# Nanobody mutations along a helix of CbiX

The surface this nanobody covers on CbiX, a cobalamin biosynthesis protein from Betaproteobacteria, is a short stretch of helix, a proline in the loop just beyond it, and the first residue of the chain. The helix presents a lysine and several glutamines alongside a leucine and an alanine. All structures and binding effects described here are computed predictions rather than measurements.

Target sequence: MVKKAIILFSHGARDPRWKEPIINVQKLIQAQNPEMIVELAFLELMSPTLSECIEDIISKEIYQMTLVPIFFGQGGHIREDLPKLLAACSQKYPQMDLTVKPAVGEDLGVLQAIAKYCTDQ

Starting nanobody: QWQLVESGGGLVQAGGSLRLSCTASGFISSFDFIGWYRQTAGNEREWVALIDSDGNTYYADSVKGRFTISRDNAKNTVYLQMNSLKPEDTAVYYCAAQIFIRGKQYRYWGQGTPVTVSS

Predicted complex (target, then binder):
């Protein structure tokens, strides 16, 4: 099997506790997929950046990656900046096979879970 | 050093039941996740059922409704009750625990217990 990595990509914040829910997602994915590499990357204010994260994954000789944007909605910065960042990374690492999923807030299953959470006791 | 020891595997006919046990040398409440994985020849281990430190349970789609995970913290033991077994459930079953310390994941595996479901 070719090794694959998942990058949980989020905005970041100055308070280090901001990433705790994302770490809980990482833990769950790794528990259910013990051979999968799951890394966190941040747009700003926290390390690693997306570029740093990709470099680290490639240093482990992993070239297949799925980027999962942990955003509820799409802001203008994400629509404009993320494609430019990804293009630069693909040019620097032409052997990288990077798939970008829609942001989690666009997934119907996620929205259904949120709706259920809001009405559960 | 953490040790996980599985027991309860064996040969059973389709439609039958088995109960697997996993006993840990330390407190199982210390792990973020503990549970069961299985492996068939030539394939990677796949998760089967997990229980987290808060007691929430998680099941793979292929076993949902047939398998039940539970734990007894006083005995440091995790159980997998496997009902309505199918030949497709034939595998070596592994207990494993996961803990996340200061951003780093640690995982501990048992030796495995074989389960064979005959048609």
């Amino acid at each position: 099997m070719v090794k694959k990595a998942i990058i949980l990509f989020s905005h970041g914040a100055r308070d280090p506790r901001w990433k705790e829910p994302i770490i809980n997602v990482q833990k769950l994915i790794q528990a259910q997929n013990p051979e999968m590499i799951v890394e966190l990357a941040f747009l700003e204010l926290m390390s690693p950046t997306l570029s740093e994260c990709i470099e680290d994954i490639i240093s482990k000789e992993i070239y297949q990656m799925t980027l999962v944007p942990i955003f509820f909605g799409q802001g203008g910065h994400i629509r404009e900046d993320l494609p430019k960042l990804l293009a630069a990374c693909s040019q620097k690492y032409p052997q990288m096979d990077l798939t970008v999923k829609p942001a989690v807030g666009e997934d119907l299953g996620v929205l259904q879970a949120i709706a259920k959470y809001c009405t559960d006791q | 050093q953490w040790q996980l020891v599985e027991s309860g595997g064996g040969l059973v006919q389709a439609g039958g039941s088995l109960r697997l046990s996993c006993t840990a040398s330390g407190f199982i409440s210390s792990f973020d996740f503990i549970g069961w994985y299985r492996q068939t020849a030539g394939n990677e281990r796949e998760w089967v059922a997990l229980i987290d430190s808060d007691g929430n349970t998680y099941y793979a789609d292929s076993v949902k409704g047939r398998f039940t995970i539970s734990r007894d913290n006083a005995k440091n033991t995790v159980y997998l009750q496997m009902n309505s077994l199918k030949p497709e459930d034939t595998a070596v079953y592994y207990c494993a625990a996961q803990i996340f310390i200061r951003g780093k994941q640690y995982r501990y595996w048992g030796q495995g217990t074989p389960v064979t479901v005959s048609s």

Residues are numbered sequentially along each chain, not by an antibody scheme. In the starting design, the binder's three variable loops (CDRs) meet the helix through Asp32 and Phe33 in CDR1, Leu50 and Tyr58 in CDR2, and Gln98, Phe100, Gln105 and Arg107 in CDR3. Its framework adds Tyr37, Glu44, Trp47 and Trp109.

Each trial makes one mutation in the binder and is compared with the baseline, the best design so far.

## Trial 1: Asp32Ser

Asp32Ser is predicted to weaken binding. In the baseline, this CDR1 aspartate rests against target Lys27 and forms a salt bridge with it. The variant cannot be placed on the target with confidence, so its contacts are unknown, but losing the negative charge is a likely cause. Asp32 stays.

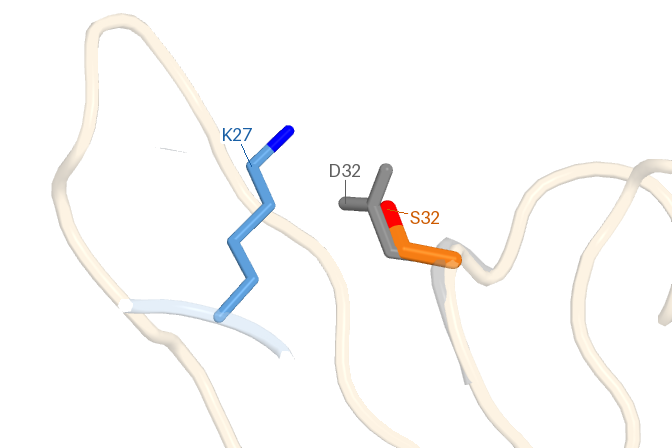
Asp32Ser overlaid on the baseline pose, with the old side chain in gray, the new one in orange and target Lys27 in blue. Each close-up shows one of several predicted models, with close polar atoms joined by dashes; the text counts only contacts that most of the models share.

## Trial 2: Gln105Pro

Gln105Pro scores above the starting design and becomes the baseline. Either residue at this CDR3 position lies against target Gln30, while binder Gln98 loses its hydrogen bond to the backbone of target Ala31. These contacts do not explain the gain. Proline restricts backbone motion, so it may steady the loop in a useful shape.

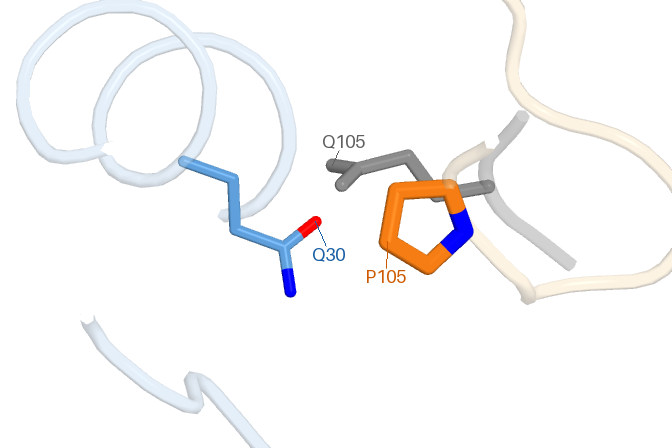
Gln105Pro beside target Gln30.

## Trial 3: Tyr58Gly

Tyr58Gly is predicted to be very damaging and is dropped. The CDR2 tyrosine covers target Leu28, and the glycine variant has no reliable pose. Removing the whole side chain probably uncovers that hydrophobic residue and may also loosen the binder's backbone.

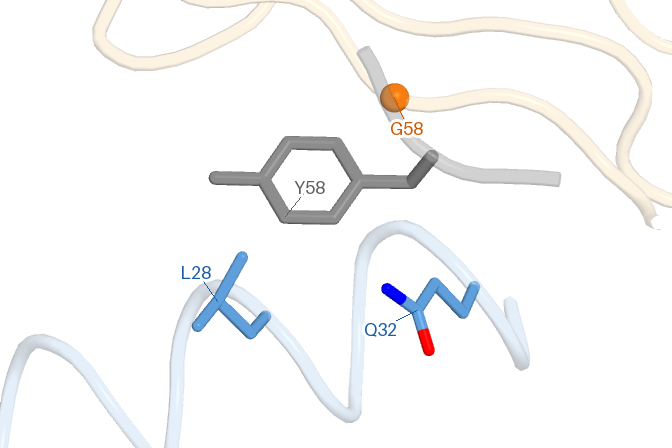
Tyr58Gly with target Leu28 and Gln32.

## Trial 4: Phe33Ser

Phe33Ser scores below the baseline, so phenylalanine stays. Its ring reaches from CDR1 across target Lys27, Leu28 and Ala31, which lie on neighboring turns of the helix. The variant's placement is uncertain, but a small, polar serine seems unlikely to cover the same patch.

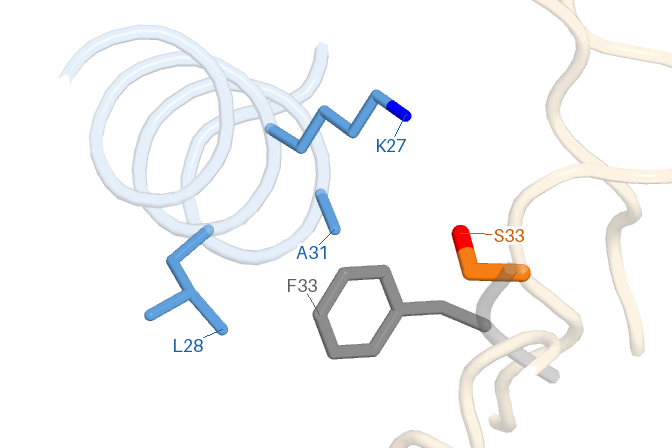
Phe33Ser with target Lys27, Leu28 and Ala31.

## Trial 5: Tyr58Leu

Tyr58Leu is predicted to diminish binding and is not kept. Where tyrosine sits against target Leu28, leucine only grazes Leu28 and Gln32. Binder Gln98 also loses its hydrogen bond to the backbone of target Lys27. Hydrophobicity alone appears insufficient here without the reach and flat face of the ring.

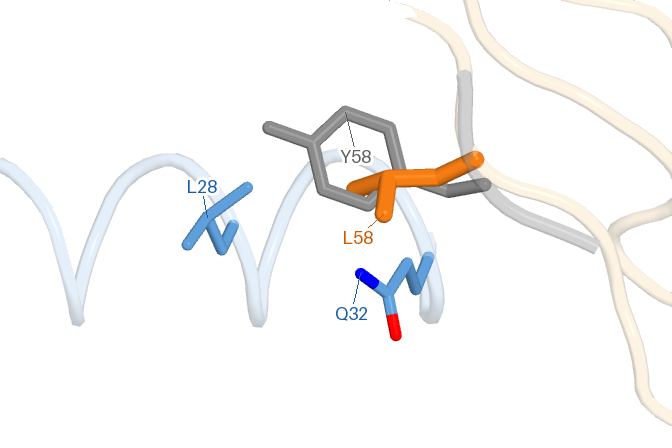
Tyr58Leu near target Leu28 and Gln32.

## Trial 6: Phe33Trp

Phe33Trp scores far below the baseline and is set aside. Phenylalanine fits against target Lys27, Leu28 and Ala31, whereas no dependable arrangement emerges with tryptophan. Since both are aromatic, the result suggests that the larger double ring is a poor fit for this space.

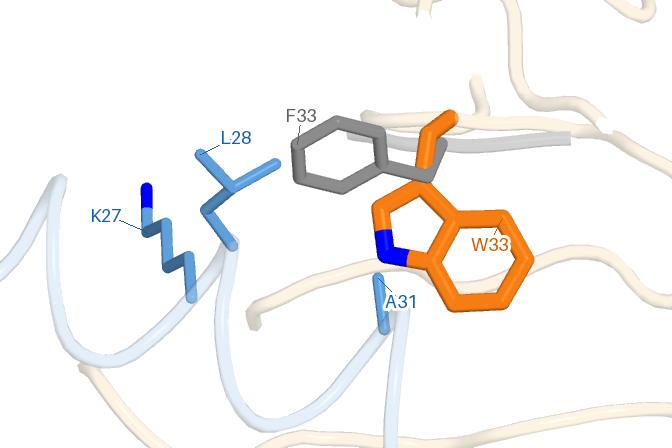
Phe33Trp overlaid on the baseline pose, with target Lys27, Leu28 and Ala31.

## Trial 7: Phe100Leu

Phe100Leu is predicted to weaken binding greatly, and the baseline stands. In that baseline, the CDR3 phenylalanine lies across target Gln26, Lys27 and Gln30. These residues have polar tips, but their carbon stems offer a surface for a ring. The variant's pose is unresolved, and the smaller, branched leucine may span those stems poorly.

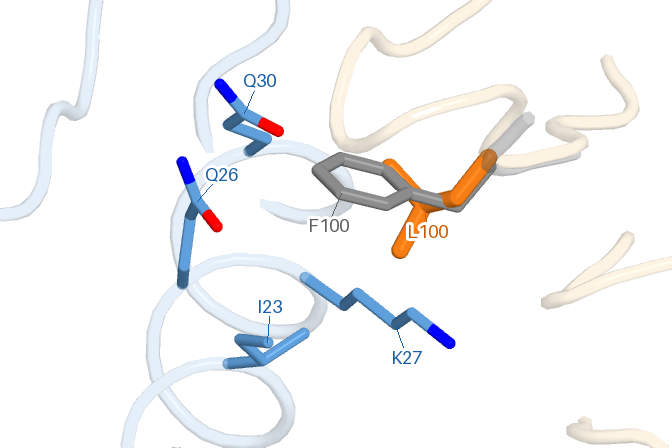
Phe100Leu overlaid on the baseline pose, with target Ile23, Gln26, Lys27 and Gln30.

## Trial 8: Phe100Trp

Phe100Trp is predicted to strengthen binding and joins Pro105 in the baseline. Tryptophan touches the same target residues as phenylalanine: Gln26, Lys27 and Gln30. With no new partner involved, the gain plausibly comes from a broader ring covering the same surface more fully.

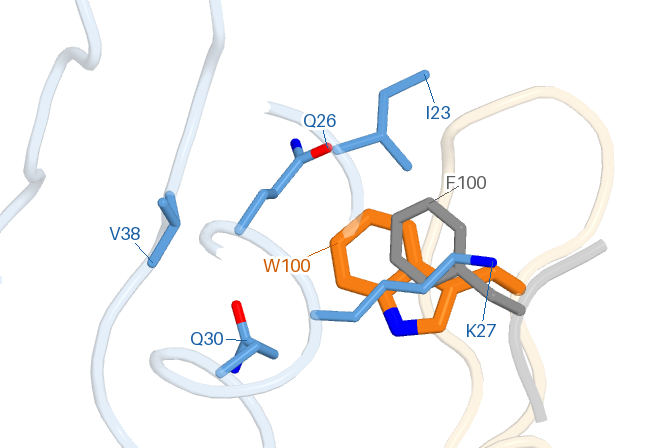
Phe100Trp with target Ile23, Gln26, Lys27, Gln30 and Val38.

## Trial 9: Tyr58His

Tyr58His scores below the baseline, leaving tyrosine in place. Histidine keeps the contact with target Leu28, but CDR3 loses ground. Binder Gln98 gives up its hydrogen bond to the backbone of target Lys27, and both it and binder Pro105 part from target Gln30. The smaller, more polar ring may alter how the nanobody sits on the helix.

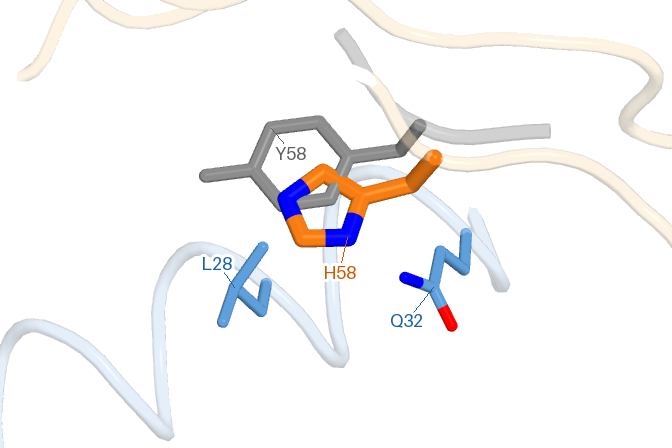
Tyr58His beside target Leu28 and Gln32.

## Trial 10: Trp100Ser

Trp100Ser is predicted to be highly damaging and is discarded. Tryptophan spans target Gln26, Lys27 and Gln30, while the serine variant yields no trustworthy pose. As with leucine, the likely problem is the loss of a broad aromatic surface.

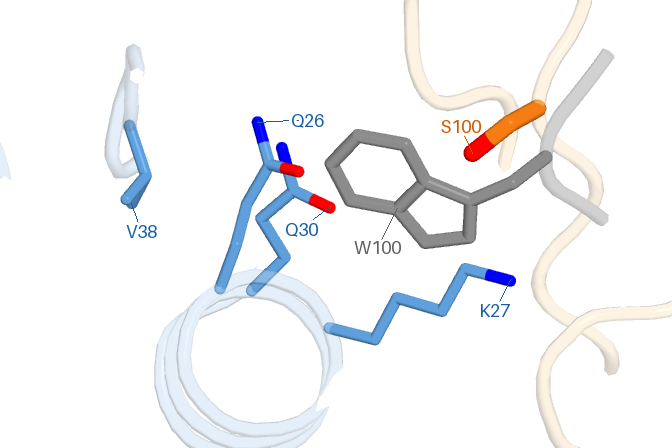
Trp100Ser with target Gln26, Lys27, Gln30 and Val38.

## Trial 11: Arg107Ile

Arg107Ile is predicted to boost binding and is carried forward with Trp100 and Pro105. The CDR3 arginine donates a hydrogen bond to the backbone of target Gln30 and leans on target Pro34. Isoleucine merely brushes Pro34, so the contacts do not account for the improvement. One possibility is that accommodating a long, charged side chain costs more than its hydrogen bond returns.

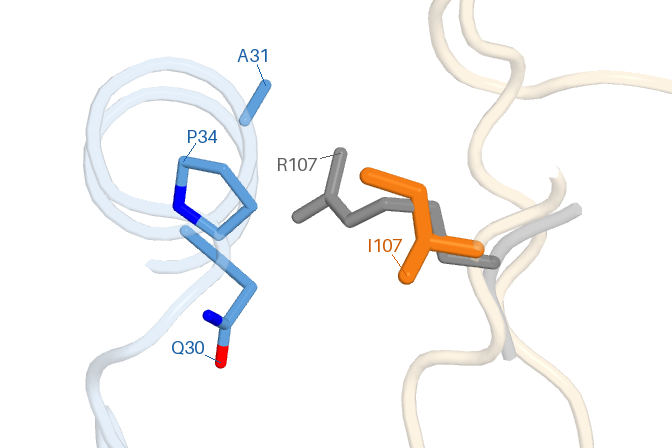
Arg107Ile near target Gln30, Ala31 and Pro34.

## Trial 12: Phe33Asp

Phe33Asp scores far below the baseline and is not adopted. The ring's contacts with target Lys27, Leu28 and Ala31 give way to a salt bridge with Lys27, and the nanobody takes a different pose. The new charge pair apparently cannot make up for the lost nonpolar packing.

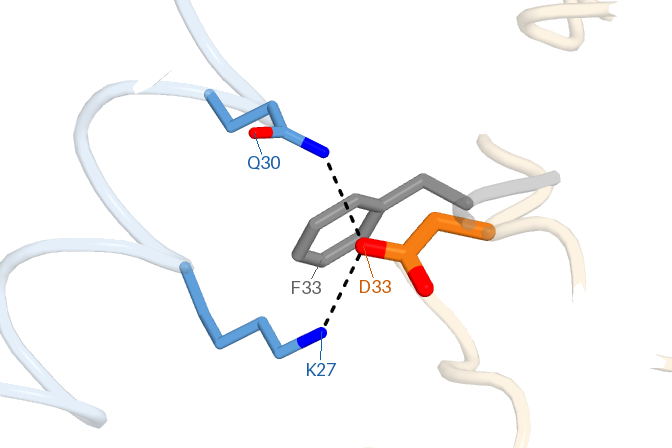
Phe33Asp with target Lys27 and Gln30, the baseline binder overlaid on the new pose.

## Trial 13: Gln98Asn

Gln98Asn is predicted to be tolerated, scoring about level with the baseline, which keeps glutamine. At this stage the CDR3 glutamine touches target Gln30 and Ala31. The shorter asparagine reaches only Ala31, while binder Asp32 gains packing against target Lys27. These small changes may offset each other.

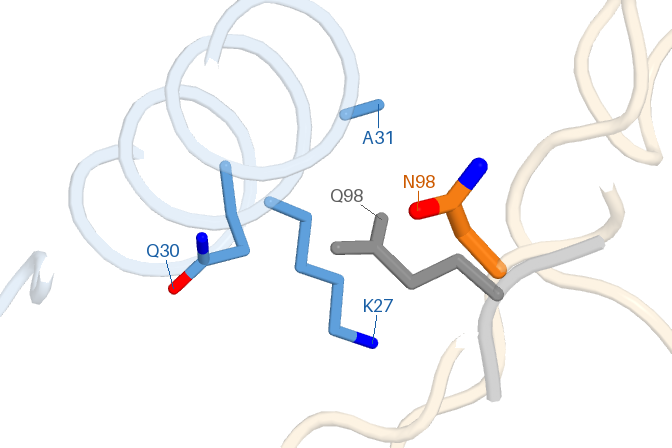
Gln98Asn with target Lys27, Gln30 and Ala31.

## Trial 14: Phe33Gly

Phe33Gly is predicted to diminish binding sharply, so Phe33 remains. Glycine makes no consistent contact in place of those with target Lys27, Leu28 and Ala31, and the pose shifts. Binder Asp32 loses its salt bridge to target Lys27, and binder Gln98 leaves target Gln30 and Ala31.

In exchange, binder Trp47 meets target Ala31, binder Asp52 forms a salt bridge with target Lys27, and binder Tyr58 hydrogen-bonds to target Asn24. So wide a rearrangement suggests that the phenylalanine helps position the whole nanobody.

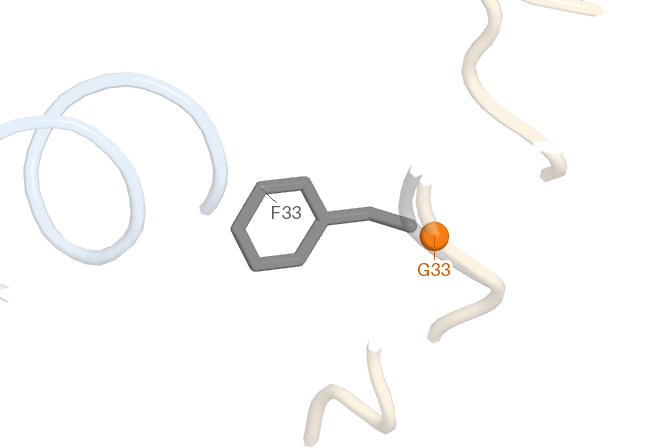
Phe33Gly, with the baseline binder overlaid on the new pose and no target residue close enough to draw.

## Trial 15: Leu50Phe

Leu50Phe scores below the baseline and is dropped. The CDR2 leucine contacts target Ala31, and phenylalanine reaches both Ala31 and Gln32. Touching more of the target need not mean fitting it better, and the rigid ring may crowd a space that suits leucine.

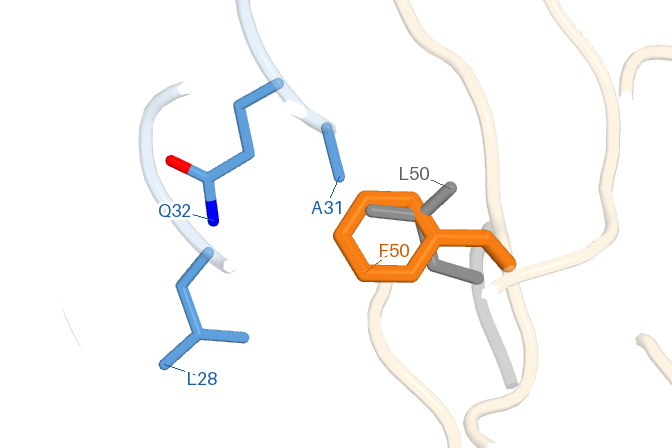
Leu50Phe beside target Leu28, Ala31 and Gln32.

## Trial 16: Leu50His

Leu50His is predicted to weaken binding substantially, and leucine is retained. Its packing against target Ala31 is replaced by glancing contacts with target Leu28, Ala31 and Gln32. Alanine's methyl group offers no hydrogen-bond partner, so histidine may add a polarity mismatch to the awkward shape of a ring.

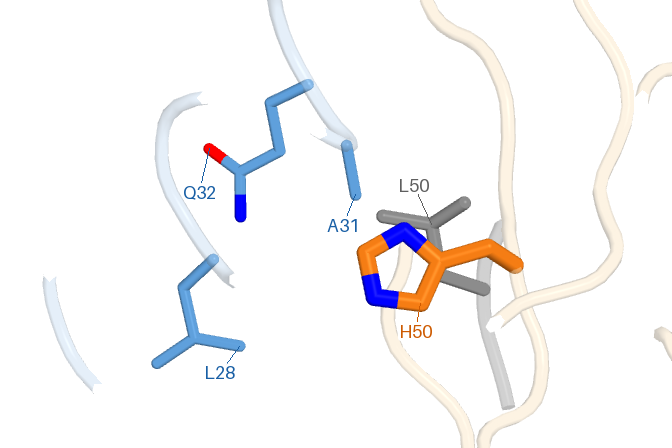
Leu50His with target Leu28, Ala31 and Gln32.

## Trial 17: Trp100Gln

Trp100Gln scores far below the baseline, which keeps tryptophan. The ring's coverage of target Gln26, Lys27 and Gln30 disappears, glutamine finds no lasting partner, and the nanobody docks differently. A long, flexible polar side chain seems no substitute for an aromatic face.

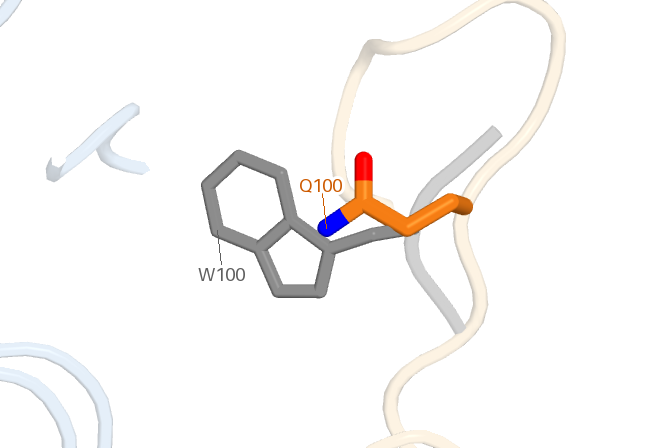
Trp100Gln, with the baseline binder overlaid on the new pose and no target residue near enough to show.

## Trial 18: Pro105Glu

Pro105Glu is predicted to be severely damaging and is not kept. Both residues lie against target Gln30, so the contacts leave the drop unexplained. Glutamate removes proline's backbone restraint and adds a negative charge, and either could contribute.

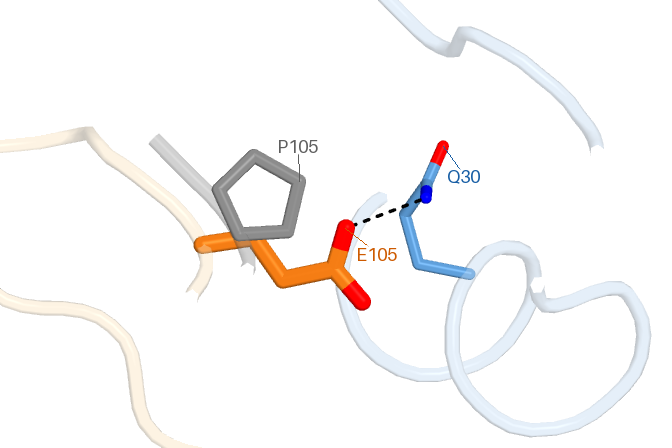
Pro105Glu beside target Gln30.

## The resulting design

The best design carries Phe100Trp, Gln105Pro and Arg107Ile, all in CDR3. It scores far above the start, and its interface is predicted with moderate confidence.

Final nanobody: QWQLVESGGGLVQAGGSLRLSCTASGFISSFDFIGWYRQTAGNEREWVALIDSDGNTYYADSVKGRFTISRDNAKNTVYLQMNSLKPEDTAVYYCAAQIWIRGKPYIYWGQGTPVTVSS

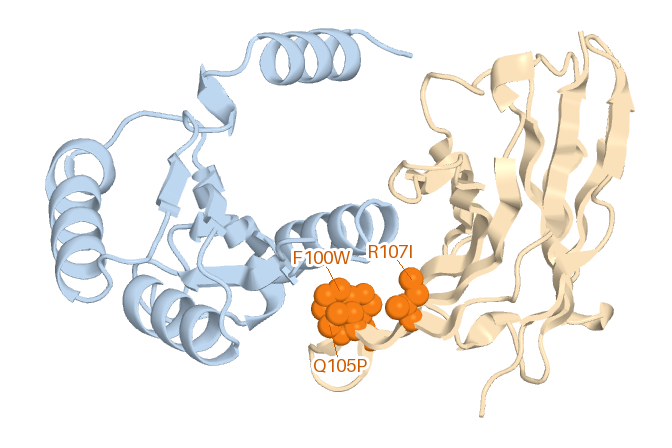
The whole final complex, with CbiX in pale blue, the nanobody in pale orange and the side chains of Trp100, Pro105 and Ile107 as orange spheres.

## What this target wants from a binder

The predictions favor aromatic side chains along the helix, each sized to its place. These are binder Phe33 over target Lys27, Leu28 and Ala31, binder Tyr58 on target Leu28, and binder Trp100 across target Gln26, Lys27 and Gln30. Tryptophan is preferred at position 100 but strongly disfavored at 33.

Around these rings, the favored binder has Asp32 to pair with target Lys27 and an aliphatic Leu50 against target Ala31. Proline is preferred at binder position 105 and isoleucine over arginine at 107, while 98 accepts glutamine or asparagine.

The framework contacts persist, though their importance is untested. Binder Tyr37 hydrogen-bonds to the backbone of target Ala31 and joins binder Trp109 against target Pro34, while binder Trp47 and Glu44 meet target Gln32 and Met1, respectively.

The predictions argue against smaller or more polar replacements for the three rings, phenylalanine or histidine at binder position 50, removing the charge at 32, and glutamate at 105. They also disfavor trading the well-fitted ring at 33 for a new salt bridge.